# Shaping a minibinder against dynein light chain

The target is dynein light chain: MADEKSTPTQATIKSADMADEMQKVAIQTAIDALEKHEIEKDIAAYIKRDFDKRYGPTWHVVVGKSFGSFCTHESGHFVYFYLGSIAILLFKAG

The starting binder is: SKKLKVKVKVGSKVEALLTDKDGKSREIIVKVEMDDGIRVVVTIDGKTVIKPQDLDEDDDEVKVDKRVVVDGRRFRVRVEKENDEEVEVEVEIQ

The two are predicted to dock like this:
Amino acid sequence: MADEKSTPTQATIKSADMADEMQKVAIQTAIDALEKHEIEKDIAAYIKRDFDKRYGPTWHVVVGKSFGSFCTHESGHFVYFYLGSIAILLFKAG
Amino acid sequence: SKKLKVKVKVGSKVEALLTDKDGKSREIIVKVEMDDGIRVVVTIDGKTVIKPQDLDEDDDEVKVDKRVVVDGRRFRVRVEKENDEEVEVEVEIQ
């Protein structure tokens, strides 16, 4: 087994309506989630918990490969990005 | 938070964590695979709401539109074949 996980650190932003600082937090939080979890459910939960704590409820997270997405979101609170082959959609709604 | 629409490629899985109006996190998993045709499974909080055979009808149009109640919350789940490589899944939380 390789001694270290391959940890993608370069994000590709596909679409965003979010302040630059918050986007940076989203990317770093996703990197952290990927280092700790392999199951997409756990990755999603990690990111949601962190963002609810930092910025208040209510955040929604979608994690997967090869998906496109549409959602209704609060203005300024949406980002859709890739870390390696993993796509992450993070948005606040409700 | 009320409606999520994703396009999912065959061979892919998407896991979404959406929060309903009561503040409960709802886990939605969409799996799309090729196994004697396109097969789609959708679960909500571990309960299967779209089964592979639900799309196994003899028709040139592959659509499913179901309304279900999971843990006291009403959902509408729609699945539509977009093309021979992608499936569109829409989940609406009432």

All structures and binding outcomes here are computed predictions, and none has been measured in an experiment.

## 1. T19L

Can leucine replace Thr19 in the binder's second strand? T19L is predicted to weaken binding. Thr19 hydrogen-bonds to the target's Lys48, rests against Thr58 and bonds through its backbone to His60. The variant cannot be placed reliably, perhaps because leucine offers lysine no polar partner. The starting design remains the reference, the best so far, on which each new variant is built and judged.

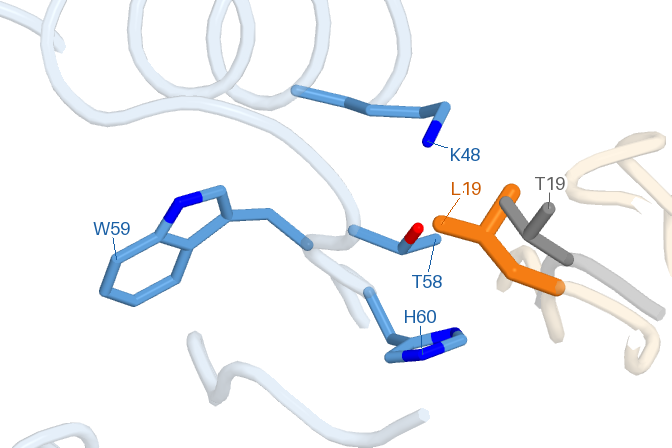
T19L laid onto the earlier pose, with the old side chain gray, the new one orange, and target residues Lys48, Thr58 and His60 blue. Only one of the repeated predictions is pictured each time, with dashes for its possible hydrogen bonds; some don't hold up in repeat predictions, and the text doesn't count them.

## 2. T19Q

What about glutamine, which can form hydrogen bonds? T19Q is also predicted to bind worse. No dependable pose emerges, which suggests that polarity alone cannot reproduce threonine's fit against the target's Lys48 and Thr58.

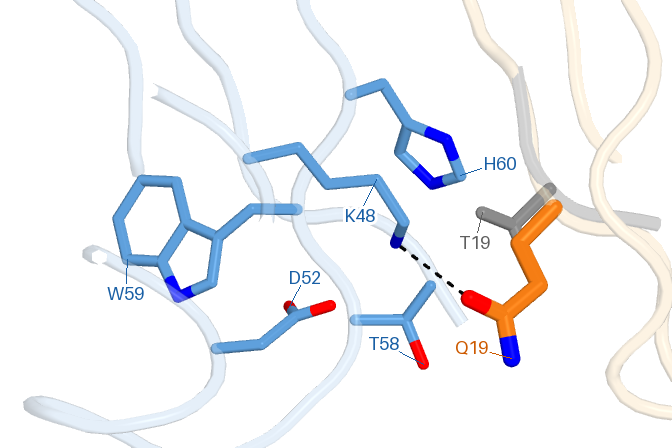
T19Q beside target residues Lys48, Asp52, Thr58 and His60.

## 3. T19E

How does a negative charge fare here? T19E is predicted to be tolerated, with no clear gain. Glu19 keeps the contacts with the target's Thr58 and His60 and forms a salt bridge with Lys48, but repulsion from the target's nearby Asp52 may cancel that attraction. The reference keeps Thr19.

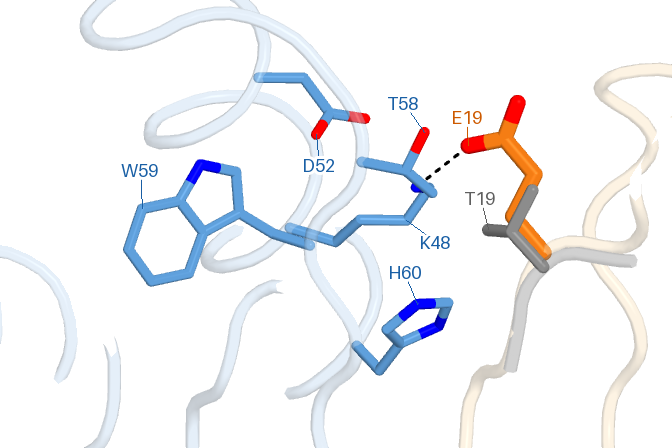
T19E with the target's Lys48, Asp52, Thr58 and His60.

## 4. V8D and T19N

What happens when T19N accompanies V8D in the first strand? The pair is a predicted loss, and its pose is uncertain. The binder's Val8 only grazes the target's Ser66, but aspartate and asparagine both suit strands less well than the branched residues they replace. Either mutation could be responsible.

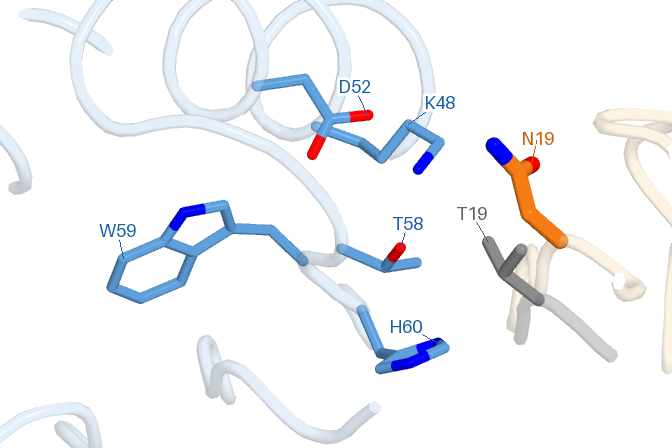
T19N near target residues Lys48, Asp52, Thr58 and His60.

## 5. K2P and S25E

What comes of combining K2P, in the binder's opening loop, with S25E in its third strand? This variant is predicted to bind far better and becomes the reference. Where Lys2 has no consistent partner, Pro2 lies against the target's His60. Where Ser25 just brushes the target's Lys48, Glu25 packs against it and forms a salt bridge with Arg49 on the same helix.

Elsewhere, binder Leu4 reaches target Phe91, binder Ser12 bonds to the backbone of target Ser66, and binder Lys5 trades its contacts with target Phe70 for packing against Cys71. Both mutations plausibly help, but this comparison cannot separate them.

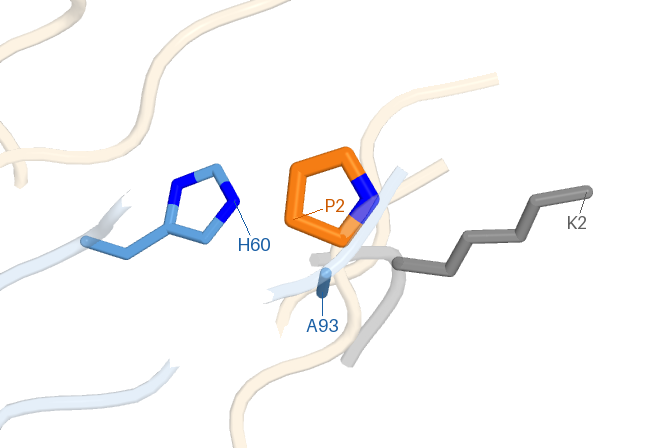
K2P with target residues His60 and Ala93.

## 6. E27P

What does a proline do within the third strand? E27P is predicted to strengthen binding and is carried forward. Glu27 touches the target's Lys41, whereas Pro27 makes no lasting contact.

The gains lie in the binder's first strand, where Lys3 and Lys5 form backbone hydrogen bonds with the target's Thr72 and Phe70, while the recently acquired contacts with Phe91, Cys71 and Ser66 disappear. Better strand pairing may be the benefit, though local contacts do not explain how proline would cause it.

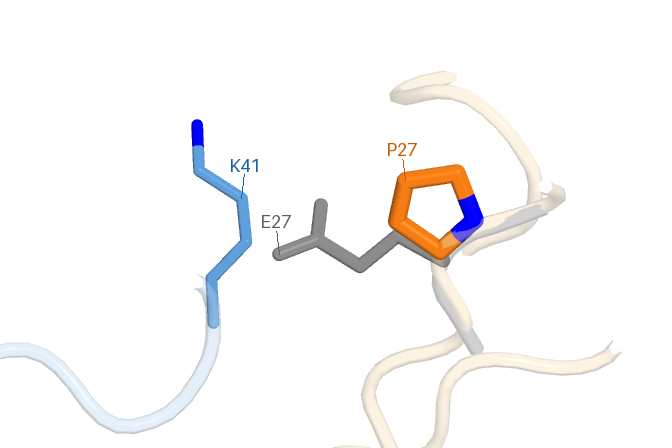
E27P beside the target's Lys41.

## 7. K5Y

Does the first strand suit an aromatic ring at position 5? The predicted effect of K5Y is negative. Tyr5 packs against the target's Phe70 and Cys71 but lacks lysine's backbone bond to Phe70. Although binder Ser1 gains a bond to target His73, the binder's Lys3, Lys7 and Glu15 lose contacts with the target's Thr72, Gly68 and Lys41, respectively. The ring seems to add packing at the expense of strand pairing.

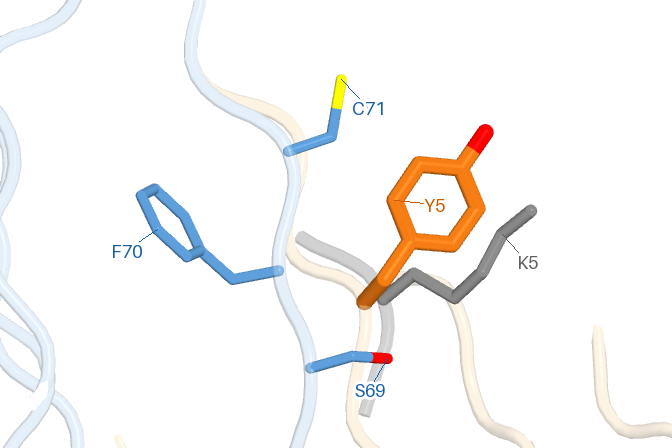
K5Y with target residues Ser69, Phe70 and Cys71.

## 8. P2K

What if position 2 returns to lysine? P2K is a large predicted loss. Lys2 touches the target's Ala93 as well as His60, and binder Leu4 reaches target Phe91. However, the backbone bond between binder Lys3 and target Thr72 is lost, as is the packing of binder Thr19 against target Lys48. This reversal isolates Pro2, whose rigid ring may hold the start of the strand in position.

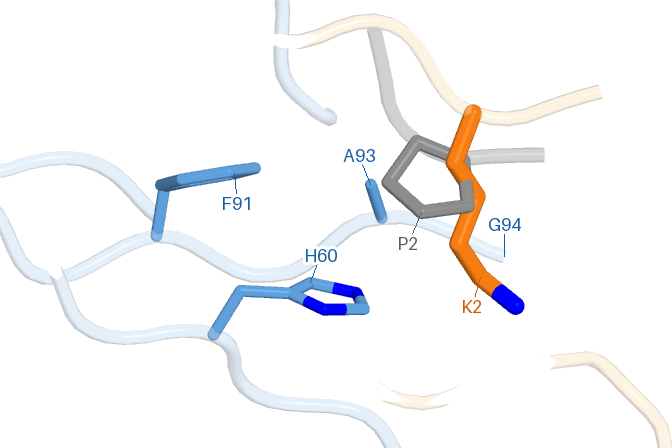
P2K near the target's His60, Phe91 and Ala93.

## 9. P2Q

Would uncharged glutamine serve in that loop? P2Q is predicted to bind worse than the reference. Like lysine, Gln2 touches the target's His60 and Ala93, with the same gains and losses elsewhere. Positive charge is therefore unlikely to be the whole explanation, and proline's restraint on the backbone probably matters.

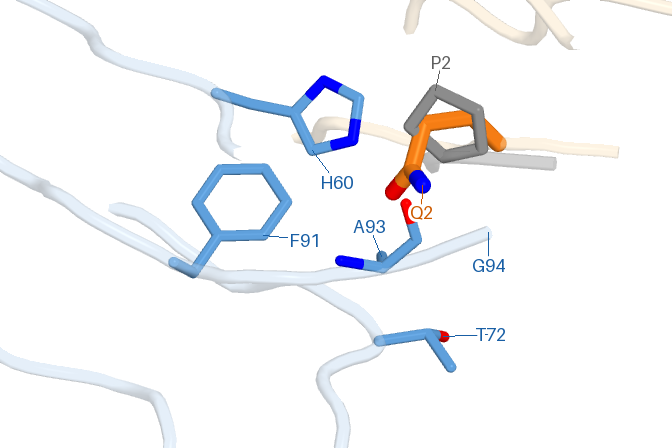
P2Q with target residues His60, Thr72, Phe91 and Ala93.

## 10. L4V and L17E

How does the binder respond to L4V in its first strand together with L17E in its second? The pair is predicted to be very damaging, and no trustworthy pose results. In the reference, Leu4 meets the target's Val62, while Leu17 covers Ala44, Ala45 and Lys48 on the target's helix. Valine may fall short, and glutamate would bring charge onto a largely nonpolar patch, but their separate effects are unknown.

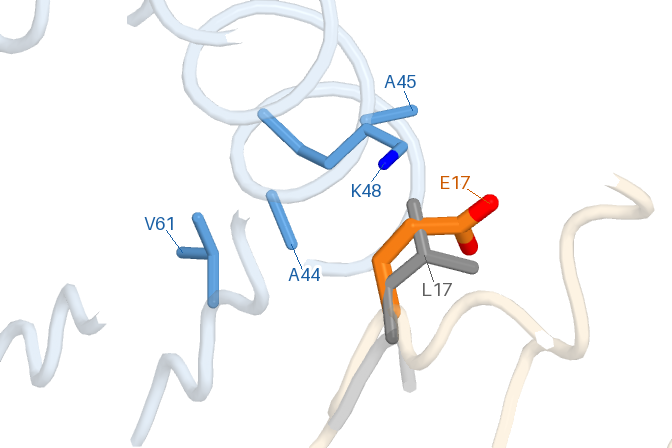
L17E beside target residues Ala44, Ala45, Lys48 and Val61.

## 11. L4R and E25P

What about L4R paired with E25P in the third strand? This variant is predicted to bind far worse, with no settled position on the target. Arginine puts a charge where Leu4 meets the target's hydrophobic Val62. Proline removes the salt bridge to the target's Arg49 and may distort the strand. Either change could account for the loss.

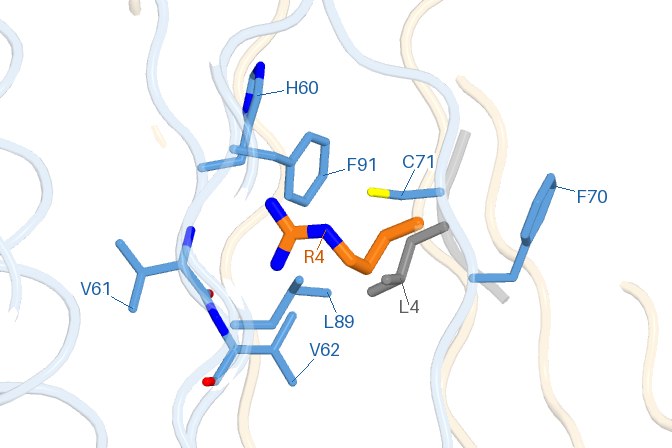
L4R laid onto the earlier pose, among the target's Val62, Phe70, Leu89 and Phe91.

## 12. A16W

Can the second strand use a larger side chain at position 16? A16W is predicted to weaken binding greatly. Ala16 sits against the target's Val62, between binder residues whose backbones bond to the target's Val63 and Val61. The variant has no reliable pose, so crowding of these paired strands by tryptophan is only an inference.

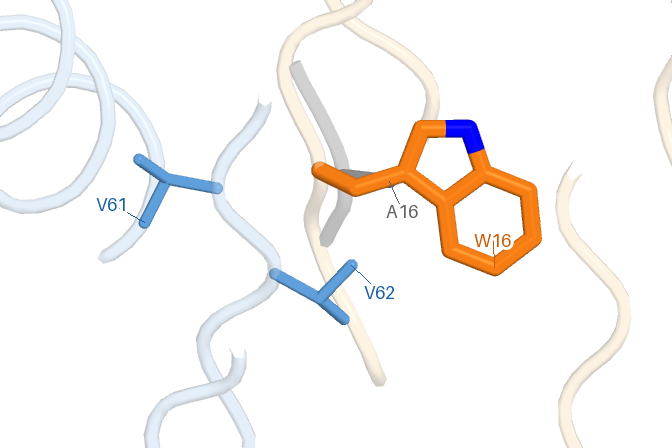
A16W with the target's Val61 and Val62.

## 13. E15F

And an aromatic ring one position earlier? E15F is predicted to be advantageous and joins the reference. Glu15 hydrogen-bonds to the backbone of the target's Lys41 but sits close to the similarly charged Glu40. Phe15 gives up that bond, packs against the target's Glu40, Lys41 and Ala44, and keeps the backbone pairing with Val63. Relief of repulsion and broader nonpolar contact probably both contribute.

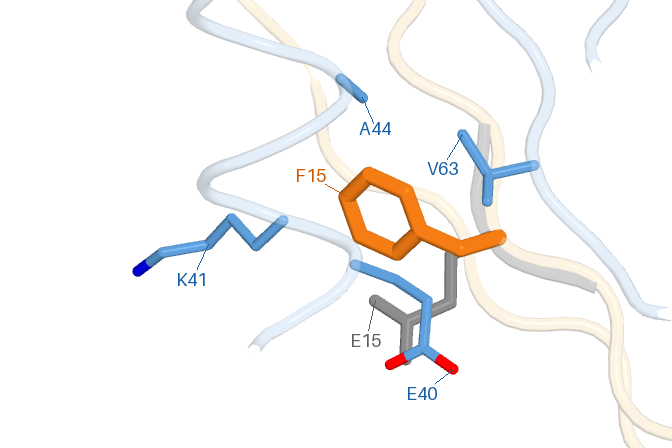
E15F beside target residues Glu40, Lys41, Ala44 and Val63.

## 14. E25K

What follows from reversing the charge at position 25? The predicted effect of E25K is strongly negative. Glu25 lies against the target's Lys48 and pairs with Arg49, so lysine would face positive neighbors. Repulsion is a likely cause, although the variant's pose is too uncertain to show it.

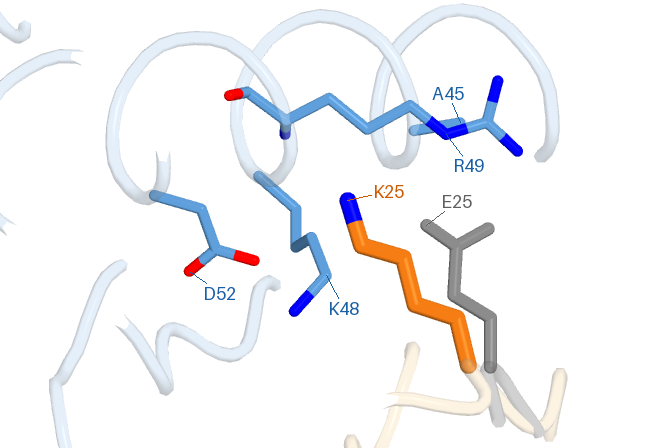
E25K laid onto the earlier pose, with the target's Ala45, Lys48, Arg49 and Asp52.

## 15. A16S

Can serine, only an oxygen larger, stand in for the binder's Ala16? A16S is predicted to bind far worse and yields no convincing complex. Its hydroxyl may be buried against the target's Val62 without a partner. Taken with the tryptophan variant, this suggests that the position needs to be both small and nonpolar.

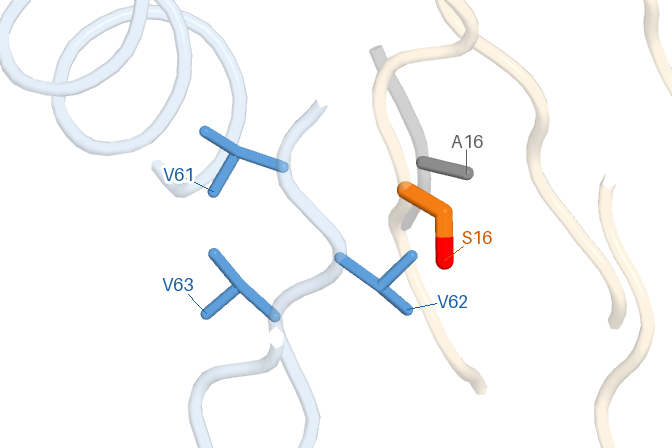
A16S laid onto the earlier pose, beside target residues Val61, Val62 and Val63.

## 16. E25Y

How does tyrosine fare at position 25? E25Y is a large predicted loss. Tyr25 finds no stable partner, so glutamate's contacts with the target's Lys48 and Arg49 vanish. Binder Lys3 also loses a bond to target Thr72, and binder Thr19 stops packing against Lys48. Since neutral tyrosine and positive lysine both do poorly, the negative charge appears to matter.

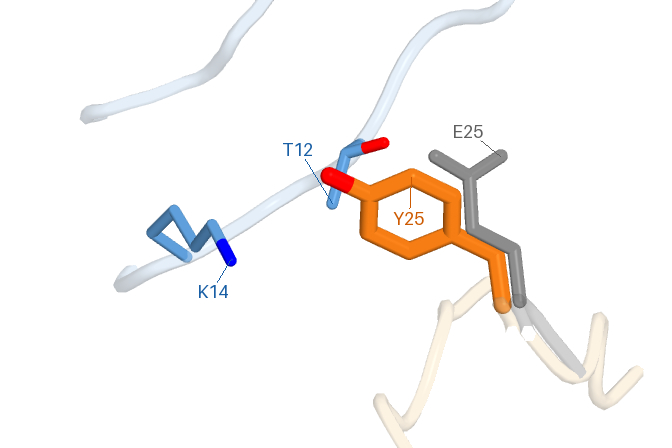
E25Y with the old binder laid onto the new pose, showing target residues Thr12 and Lys14.

## 17. L17I

Is the binder's Leu17 interchangeable with its isomer? L17I is predicted to be highly damaging. Ile17 retains the packing against the target's Ala44 and Ala45 and the backbone bond to Val61, but no longer reaches Lys48. Branching closer to the backbone may spoil the fit, though so modest a change in contacts does not fully explain the size of the loss.

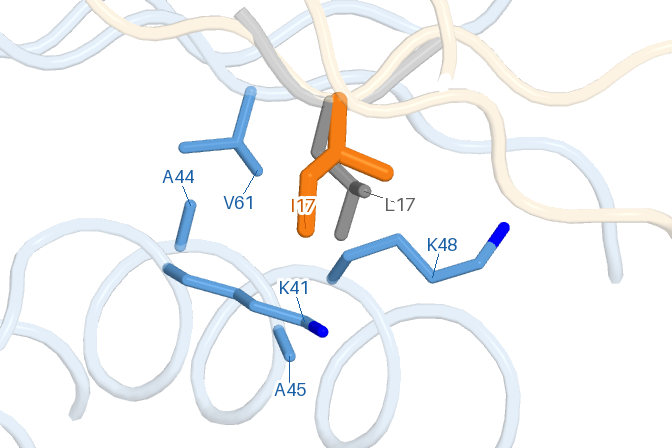
L17I with the target's Ala44, Ala45, Lys48 and Val61.

## 18. F15H

What does a smaller, more polar ring do at position 15? F15H is predicted to weaken binding. His15 keeps the contacts with the target's Glu40 and Val63 but loses Lys41 and Ala44, and binder Lys3 drops a bond to target Thr72. Histidine seems to cover this stretch of helix less well than phenylalanine.

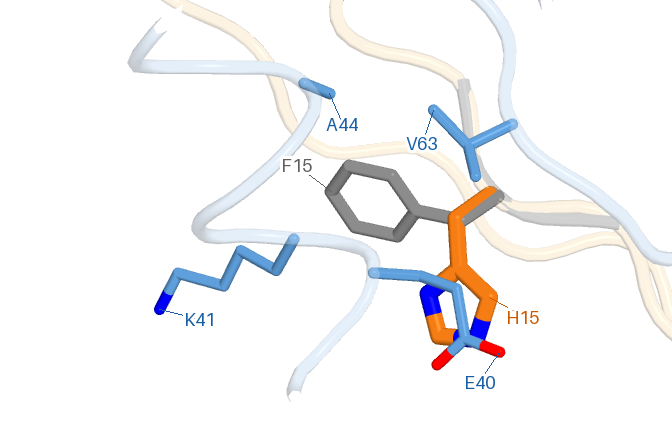
F15H near target residues Glu40, Lys41, Ala44 and Val63.

## 19. F15M

How does a flexible, nonpolar chain compare there? F15M is predicted to bind about as well as the reference. Met15 packs against the target's Glu40 and Lys41 and keeps the bond to Val63. It misses Ala44, while binder Pro27 gains contact with Lys41. Hydrophobic coverage thus appears more important than a ring. The reference keeps Phe15.

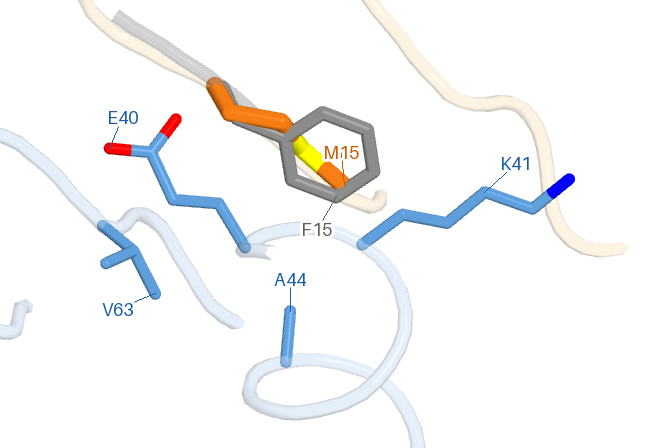
F15M beside the target's Glu40, Lys41, Ala44 and Val63.

## What this target wants from a binder

The best design is the variant from section 13, which carries K2P, E15F, S25E and E27P. It is predicted to bind far better than the start, and its interface is modelled with confidence.

Its sequence is: SPKLKVKVKVGSKVFALLTDKDGKERPIIVKVEMDDGIRVVVTIDGKTVIKPQDLDEDDDEVKVDKRVVVDGRRFRVRVEKENDEEVEVEVEIQ

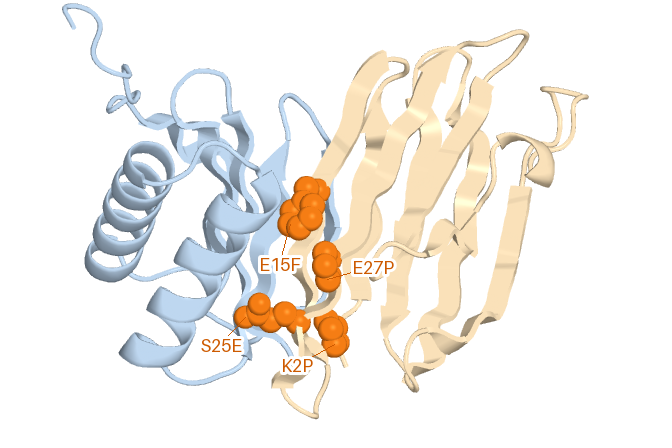
The final complex, with the target pale blue, the binder pale orange, and side chains that differ from the start as orange spheres.

The predictions favor a binder that pairs its backbone with the target's strands. The binder's Lys3, Lys5 and Lys7 bond to the target's Thr72, Phe70 and Gly68, and its Phe15 and Leu17 bond to the target's Val63 and Val61. Prolines at binder positions 2 and 27 appear to support this pairing, the latter indirectly.

In the binder's second strand, the preferred side chains are a sizable hydrophobic one at 15 (phenylalanine or methionine), alanine at 16 against the target's Val62, and leucine at 17 against the target's helix. The target's Lys48 and Arg49 are best served by threonine or glutamate at 19 and glutamate at 25. The binder's Leu4 also meets Val62, but it is never mutated alone, so its importance remains open.

The predictions argue against bulk or polarity at 16, isoleucine at 17, glutamate or histidine at 15, leucine or glutamine at 19, and removal of the negative charge at 25. They also disfavor extra side-chain contacts that come at the cost of backbone hydrogen bonds, as at binder positions 2 and 5.